Editing an antibody Fv against a cupin domain protein

The starting design is an antibody Fv modelled against a cupin domain-containing protein from Actinomycetota. Nothing here is measured: all structures and outcomes are computed predictions. Residues are numbered sequentially along each chain, not by an antibody scheme.

Target: MSKYTILNLGDVENVAPKFQMPEGMDVRFPRRDLGCTLGGVGVEKLPPGVRQPFGHTHSRQEEIYVIAEGSGRIKLDDEVHELRPWDILRIGPGVMRNLEAGSDGITVIAFGAPLGEENDGEIVPGWWTD

Starting design: VH: QVQLQQSGAELVRPGTSVKMSCKAAGYTFTKAFVGWIKQRPGHGLEWIGDILPNKGKTNYNEKFKVKATLTADTSSVTAYMQLSSLTSEDSAIYYCTRKSYPMVIYWGQGTLVTVSA VL: DIVMTQSPSSLAMSVGQKVTLSCKSSQSLLFWDDIMPALAWYQQKPGQSPKMLVYFDPNRESGVPDRFIGSGSGTDFTLTISSVQAEDLADYFCQQFETLPQTFGAGTKLELK

Co-folded model of the target and the binder:
């Protein structure tokens, strides 16, 4: 196993189309391409006004979200928070989370650890309703 | 409650076409895919395709791409499937479904199509 | 296309017995960086449309009794009915929604002895 891996995100598969996500979403999970063993990383780009079509939790994994571009909102359990560039969030296990892009779209980099368990959470389609 | 009310059973001749309907209620029709599934004894369940009503975007199983045509009318809150050039192999129960990004959540009651010479 | 293989094709059980149904996929089901498998289980009673029991294995749909337990990962999945009831007589299908076309297993028929 290599001691390090360097990739460009552009060479990582965008999985949004195969999961039939809303048009224009770009979702990439370079964890396997990088050969990560302890934690993982994902990058989500949501076009203007688009909401992730599900909320989700992790049962063991802690996540850190970094807002790289744009603006939007996130619903965390019962609370809705506005997001701006370079906001950094820690989201602990058990917290339901769901993103929505603002008028300029949003790009979120998500880190999570520990790795190693499949079925480490819950996915609730249509969780965030107005 | 989400409800999908399908049109009644059809008895049709080979070589003709049939168009069935699926009227939706209890959710935002334009923002969820309406899927269609074929069930024949001995052949299980087969996904035909789906349509996103507000954009008319369709995805077809290649097996059914020539056989089936999916449309939607947002003003009547109704999705349609037309089957063309009917043969005995098209005799089946056809379900419409409500989808939220590929997961099938709700099923209509089914439309029985019988193709009889 | 992802092939879904179910076993057994039929099974006869007495009320109160534990039953385990198998579903295997020809490829790993890896929804959203492997958080949950893109798999669902359906029950279909005679003369009725299918009803979803379990989605994103192991989540149960609202109103589904807790005796229905989905489990598995990768390519190997099971639906366990911990104590079969008379009303559980049905066909059971697994479905992958990892990629298009969506595909179903051929089903398992559960019958009473």
């Amino acid at each position: 196993m290599s001691k390090y891996t360097i990739l460009n995100l552009g060479d990582v598969e965008n999985v949004a189309p195969k999961f039939q996500m809303p048009e224009g979403m770009d979702v990439r999970f370079p964890r396997r391409d990088l050969g990560c063993t302890l934690g993982g990383v994902g990058v989500e780009k949501l076009p203007p006004g688009v909401r992730q079509p599900f909320g989700h939790t992790h049962s063991r994994q802690e996540e850190i979200y970094v807002i790289a571009e744009g603006s939007g909102r996130i619903k965390l359990d019962d609370e809705v928070h506005e997001l701006r560039p370079w906001d950094i969030l820690r989201i602990g296990p058990g917290v339901m989370r769901n993103l929505e892009a603002g008028s300029d779209g949003i790009t979120v980099i998500a880190f999570g650890a520990p790795l190693g368990e499949e079925n480490d959470g819950e996915i609730v389609p249509g969780w965030w309703t107005d | 409650q989400v409800q999908l009310q399908q049109s009644g059973a059809e008895l049709v001749r080979p070589g003709t076409s049939v168009k069935m309907s699926c009227k939706a209620a209890g959710y935002t029709f334009t923002k969820a895919f309406v899927g269609w599934i074929k069930q024949r004894p001995g052949h299980g369940l087969e996904w035909i395709g789906d349509i996103l009503p507000n954009k008319g975007k369709t995805n077809y199983n290649e097996k059914f791409k020539v056989k089936a045509t999916l449309t939607a009318d947002t003003s009547s809150v109704t999705a349609y499937m037309q089957l063309s050039s009917l043969t005995s192999e098209d005799s089946a129960i056809y379900y419409c479904t409500r989808k939220s990004y590929p997961m099938v959540i709700y099923w209509g009651q089914g439309t029985l199509v019988t193709v009889s010479a | 296309d992802i092939v879904m293989t179910q076993s057994p094709s039929s099974l006869a059980m007495s009320v109160g017995q534990k039953v385990t149904l198998s579903c295997k996929s020809s490829q790993s089901l890896l929804f959203w960086d492997d958080i949950m498998p893109a798999l669902a289980w359906y029950q279909q009673k005679p003369g009725q449309s299918p009803k979803m029991l379990v989605y994103f294995d192991p989540n149960r749909e609202s109103g589904v009794p807790d005796r229905f337990i989905g489990s598995g990962s990768g390519t190997d999945f099971t639906l366990t009915i911990s104590s079969v009831q008379a009303e559980d007589l049905a066909d059971y299908f697994c479905q992958q929604f990892e990629t298009l076309p969506q595909t179903f297993g051929a089903g398992t028929k559960l019958e009473l002895k």

Much of the contact comes from CDR-L1. VL F31 and W32 lie on a largely hydrophobic target patch that includes F19, M21, V27, F29 and F54. VL D33 and D34 form salt bridges with target R31, and VL D34 also pairs with target R32. VL I35, M36 and F56 gather around target I123, while VL E98 pairs with target K18. On the other chain, VH Y101 rests against target Q20, M21, P53 and F54, and VH D50 hydrogen-bonds to target Q20.

The first mutant is VH P102N, in CDR-H3, where the proline only grazes target F19. Predicted binding is improved, and this becomes the current lead. The asparagine hydrogen-bonds to the backbone of target K18 and lies against target Q20. VH Y101 also gains a hydrogen bond to the backbone of target P53, and VL T99 meets target K18. The gain probably reflects an amide that can donate hydrogen bonds where proline cannot, perhaps helped by a freer loop.

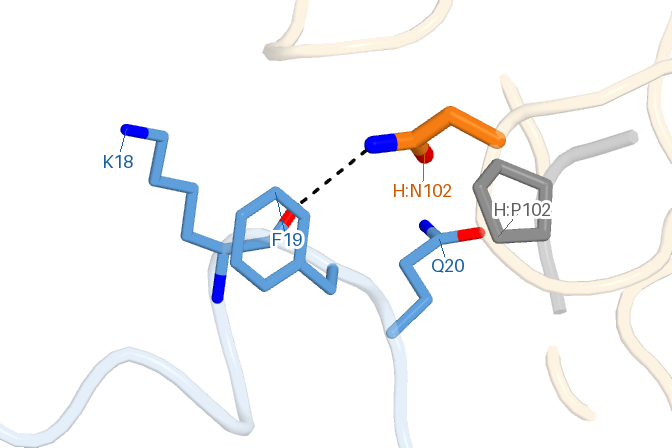
VH P102N beside target K18, F19 and Q20, with the old side chain in gray, the new one in orange and target residues in blue. In every panel, a dashed line is a polar contact in that particular model; the discussion ignores those that don't recur across predictions.

VH F33Y adds a hydroxyl to a CDR-H1 ring that rests on target Q20. Predicted binding is essentially unchanged, and the edit is not kept. Tyrosine makes the same contact, while VL T99 loses touch with target K18. The hydroxyl appears to add nothing here.

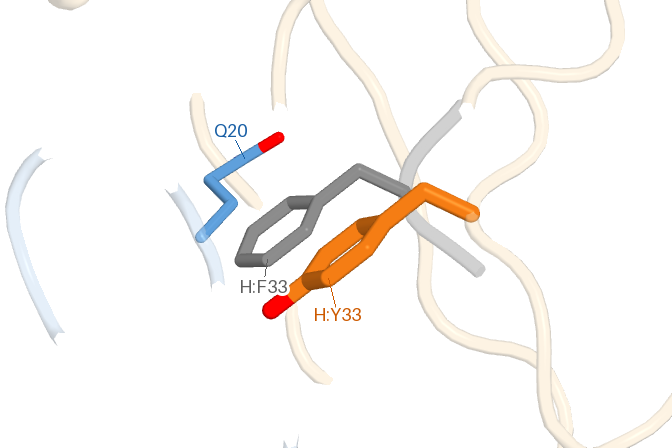
VH F33Y beside target Q20.

VH K31N replaces a CDR-H1 lysine that has no lasting contact with the target. The mutant is about level with the current lead by the score and is set aside. Asparagine finds no steady partner either, so the position probably lies too far out to matter.

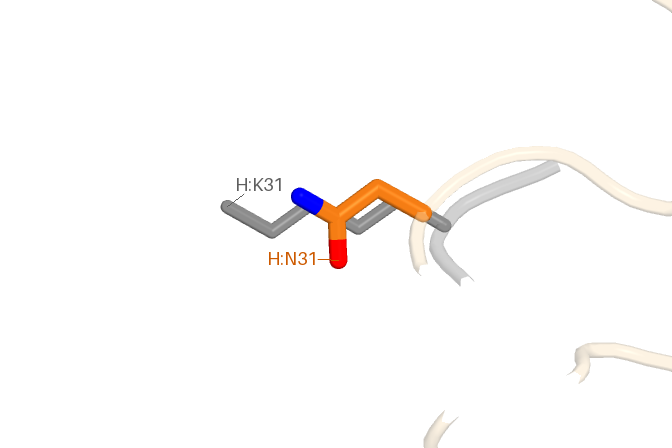
VH K31N, with no target residue near enough to draw.

VH Y101L changes the CDR-H3 tyrosine that touches target M21, P53, F54 and P125 and hydrogen-bonds to the P53 backbone. The modelled interface is about as good as before, and the current lead stands. Leucine covers the same residues without the hydrogen bond, and the contact between VL T99 and target K18 drops out. Hydrophobic coverage seems to matter more here than the hydroxyl.

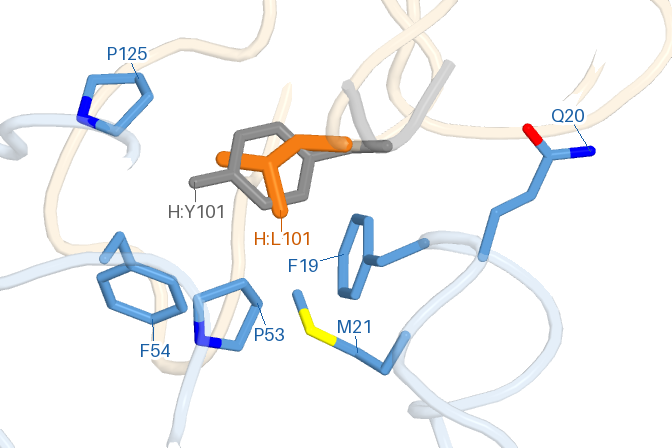
VH Y101L among target F19, Q20, M21, P53, F54 and P125.

VL D33L removes a CDR-L1 charge that, in the current lead, sits against target F29. The edit is expected to reduce affinity and is dropped. Leucine still touches target F29, and VL M36 gains target E122, so the contacts do not explain the loss directly. An acid may simply suit the neighborhood of target R31, its salt-bridge partner in the starting design.

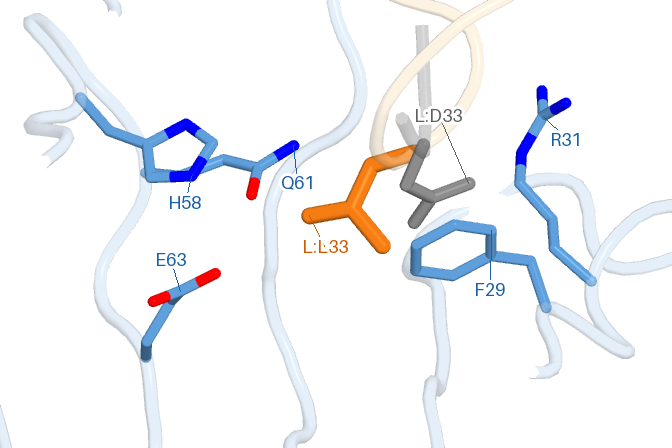
VL D33L with target F29, R31, H58, Q61 and E63.

VH K99R is combined with VL F31L/N59R. VH K99 hydrogen-bonds to target Q20, VL F31 nestles among target F19, M21, F54 and I123, and VL N59 in CDR-L2 just brushes target I123. The mutant is far inferior by the score and is discarded. The model cannot place it reliably, so no new contacts can be read. Loss of the VL F31 ring is a plausible cause, but the edits are not separated.

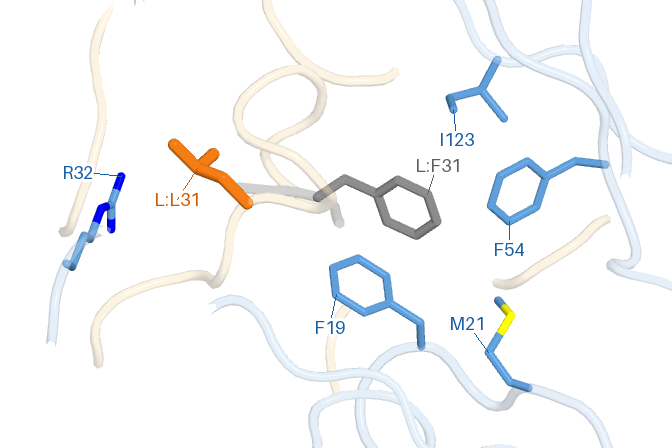
VL F31L among target F19, M21, R32, F54 and I123.

VH Y101V with VL F31L/N59Y alters the tyrosine over target P53, the phenylalanine on the hydrophobic patch and the asparagine at the edge of target I123. Predicted binding is sharply reduced, and the current lead stays. No dependable pose emerges. Shrinking two side chains that share target M21 and F54 may leave that patch poorly covered, although VL N59Y could contribute.

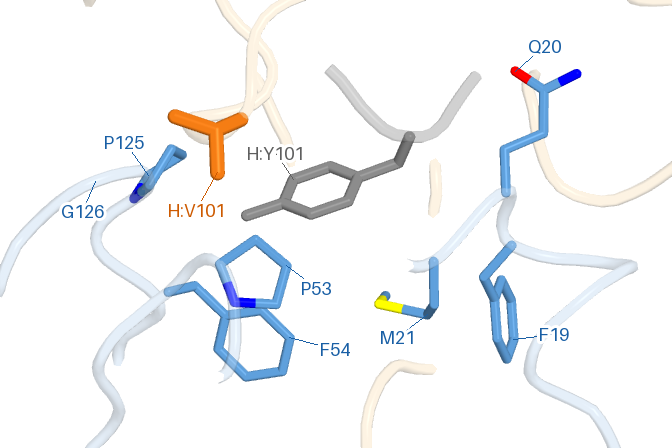
VH Y101V, overlaid on the earlier design's pose, with target F19, Q20, M21, P53, F54, P125 and G126.

VH Y101H with VL F31W/M36R changes the same two aromatics, plus a CDR-L1 methionine that touches target N119 and I123. The modelled interface deteriorates severely, and none of the edits is kept. The placement of the Fv is uncertain. Tryptophan may be too bulky, or histidine and arginine too polar for these nonpolar partners. Keeping an aromatic at VL 31 is not enough in this combination.

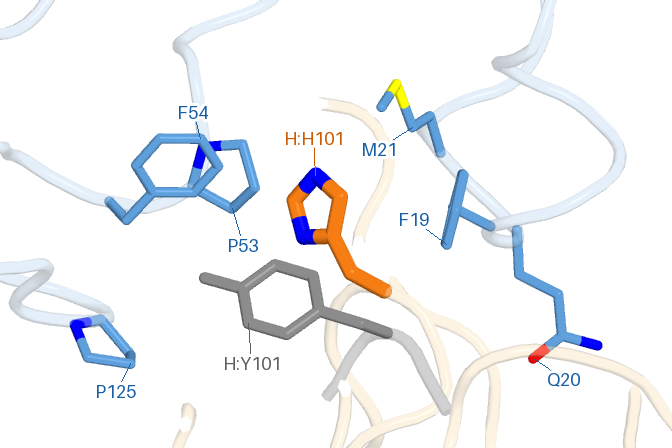
VH Y101H among target F19, Q20, M21, P53, F54 and P125.

VL I35L moves a branch in the CDR-L1 residue that touches target H56, H58, G121 and I123 and shares a backbone hydrogen bond with target D120. Predicted binding is about the same, so the current lead keeps isoleucine. Leucine holds only target H56 and I123, which suggests that the other contacts contribute little.

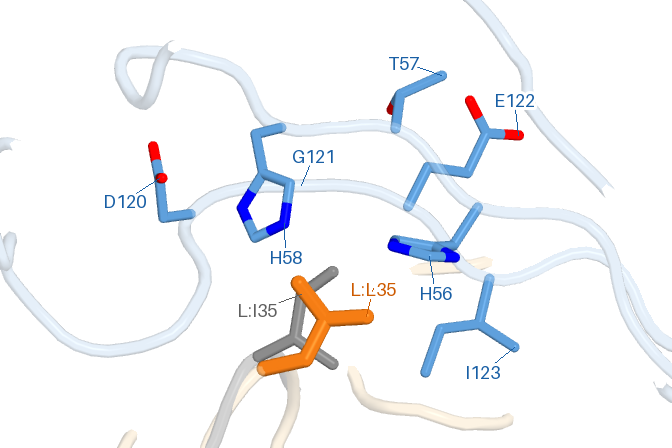
VL I35L with target H56, T57, H58 and D120 through I123.

VH F33M/Y101H with VL F31K replaces the ring on target Q20 and the two aromatics that share target M21 and F54. The combination is predicted to diminish binding greatly and is dropped. It yields no trustworthy pose. A lysine in the hydrophobic patch is likely to be costly, but its effect cannot be told apart from that of the VH edits.

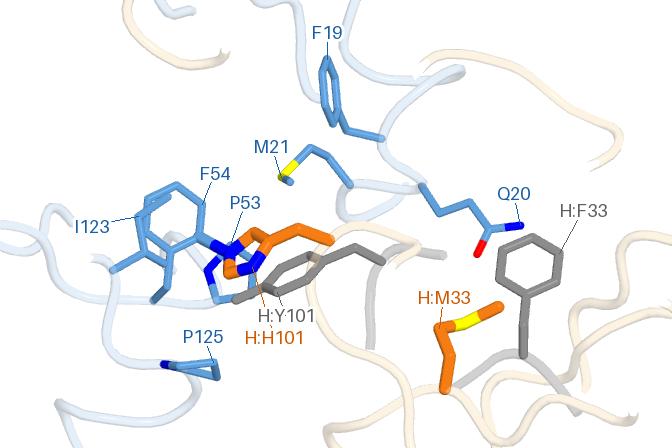
VH F33M/Y101H with target F19, Q20, M21, P53, F54, I123 and P125.

VH K99R is next paired with VL W32H/P37L. The lysine bonds to target Q20, VL W32 spreads over target M21, V27, F29 and F54, and VL P37 skims target N119. The mutant is far inferior by the score, leaving the current lead in place. Its contacts cannot be assigned with confidence. A smaller, more polar ring, a reshaped CDR-L1 or the longer arginine could each be responsible.

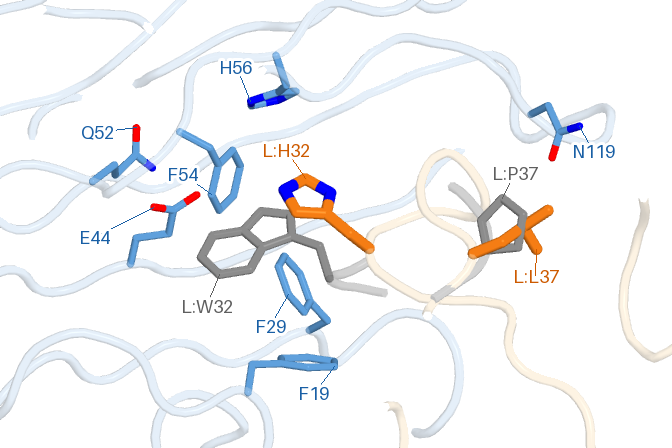
VL W32H/P37L, overlaid on the earlier design's pose, with target F19, F29, E44, Q52, F54, H56 and N119.

VL N59R now appears alone, at a position only marginally in contact with target I123. Predicted binding is effectively unchanged, and the edit is not carried forward. The arginine reaches target E122, and VL M36 trades target N119 for E122. This tolerance suggests that the earlier loss with VH K99R and VL F31L/N59R owed more to the other two edits.

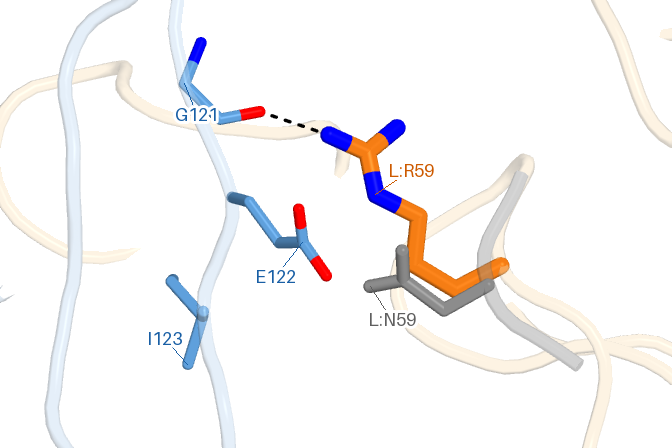
VL N59R beside target G121, E122 and I123.

VH F33L/K99H with VL I35L changes the ring and the lysine that both meet target Q20, along with the isoleucine against target H56, H58, G121 and I123. The modelled interface improves, and all three edits enter the current lead. VH L33 still touches target Q20, while VH H99 has no stable target contact. VH N59 and N102 now hydrogen-bond to target Q20, though VH N102 no longer packs against it and VL T99 leaves target K18. VL L35 touches target H56 and I123 and bonds backbone to backbone with target N119. Since VL I35L alone is neutral, the rearrangement around target Q20 is a plausible source of the gain, but no single edit can be credited.

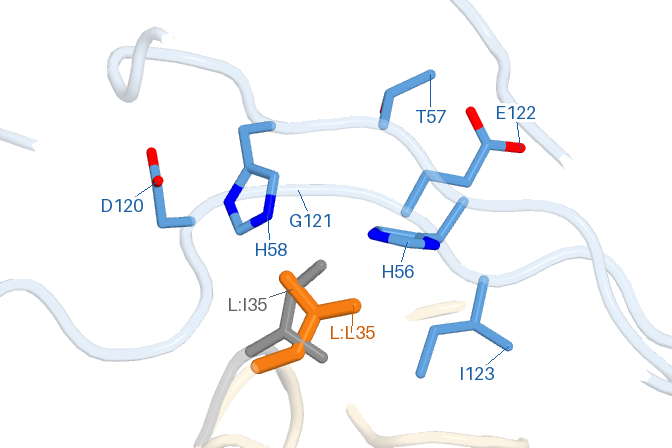
VL I35L beside target H56, T57, H58 and D120 through I123.

VH N102D puts an acid in place of the amide that hydrogen-bonds to target Q20 and the target K18 backbone. The edit is expected to reduce affinity greatly, and asparagine stays. Aspartate merely grazes target F19, and VH L33, D50 and N59 all lose target Q20. New salt bridges from VL D33 to target R31 and R32, and contact between VH M103 and target P125, do not compensate. The likely reason is that a carboxylate, though similar in shape, cannot donate hydrogen bonds and is costly to bury.

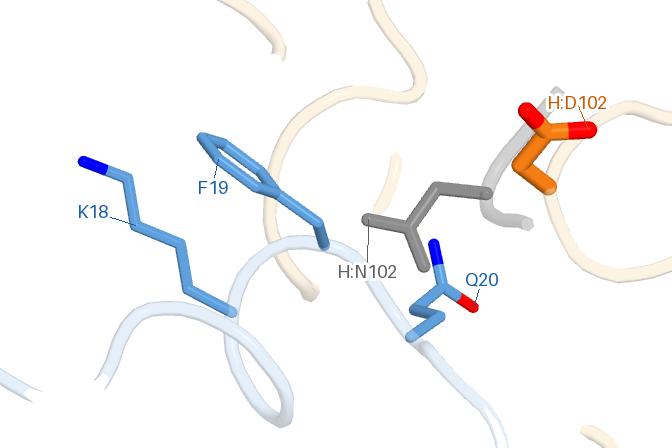
VH N102D beside target K18, F19 and Q20.

VH L33Y puts a ring where leucine leans on target Q20. The edit is predicted to boost binding and joins the current lead. Tyrosine keeps that contact. VH N102 exchanges its earlier hydrogen bonds for packing and a backbone hydrogen bond with target Q20, VH N59 lets go of that glutamine, and VL D33 pairs with target R31. Because tyrosine and phenylalanine were equivalent earlier, the broad ring may matter more than the hydroxyl, though phenylalanine is untested in this background.

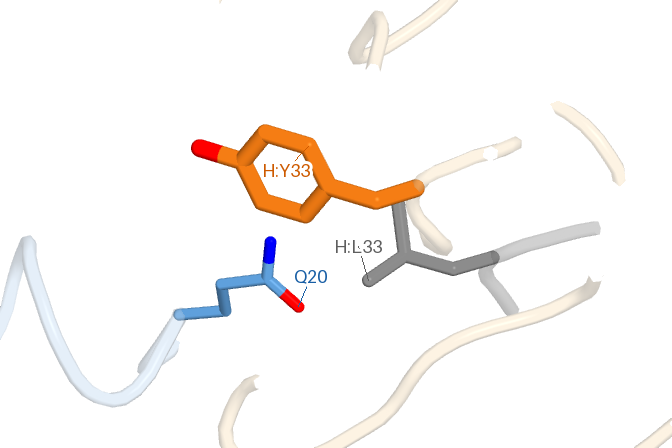
VH L33Y beside target Q20.

This mutant is the best design overall. It carries VH F33Y/K99H/P102N and VL I35L, is far superior to the start by the score, and has a confidently predicted interface.

Final design: VH: QVQLQQSGAELVRPGTSVKMSCKAAGYTFTKAYVGWIKQRPGHGLEWIGDILPNKGKTNYNEKFKVKATLTADTSSVTAYMQLSSLTSEDSAIYYCTRHSYNMVIYWGQGTLVTVSA VL: DIVMTQSPSSLAMSVGQKVTLSCKSSQSLLFWDDLMPALAWYQQKPGQSPKMLVYFDPNRESGVPDRFIGSGSGTDFTLTISSVQAEDLADYFCQQFETLPQTFGAGTKLELK

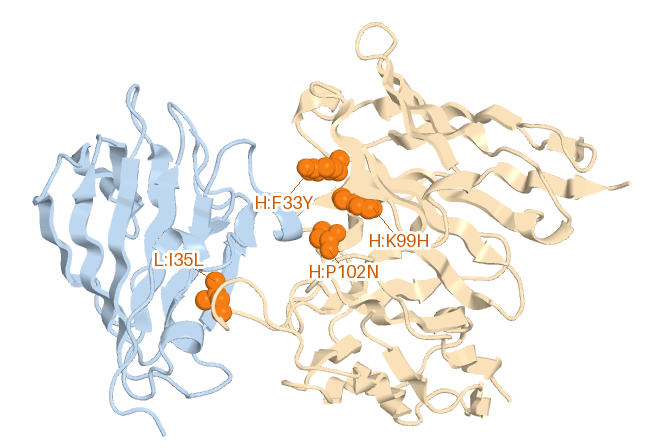
The whole final complex, with the target in pale blue, the binder in pale orange and side chains that differ from the start as orange spheres.

The predictions favor a binder that covers the hydrophobic patch around target M21 and F54 while enclosing target Q20. VL F31 and W32 are best left in place: every mutant that changes either loses its reliable pose, although neither is edited alone. VH 101 appears to need a sizeable hydrophobic side chain, with tyrosine and leucine about equal. Around target Q20, the models favor asparagine at VH 102 over proline or, especially, aspartate, together with an aromatic at VH 33 and the hydrogen bond from VH D50. Histidine at VH 99 is supported only as part of a combination.

Around this core, the favored design keeps acids at VL 33 and 34 facing target R31 and R32, VL E98 facing target K18, and nonpolar side chains at VL 35, 36 and 56 against target I123. VH 31 and VL 59 show little preference among the residues tried alone. The predictions argue against an acid at VH 102, a hydrophobic replacement for VL D33, and combined edits that disturb the CDR-L1 aromatics.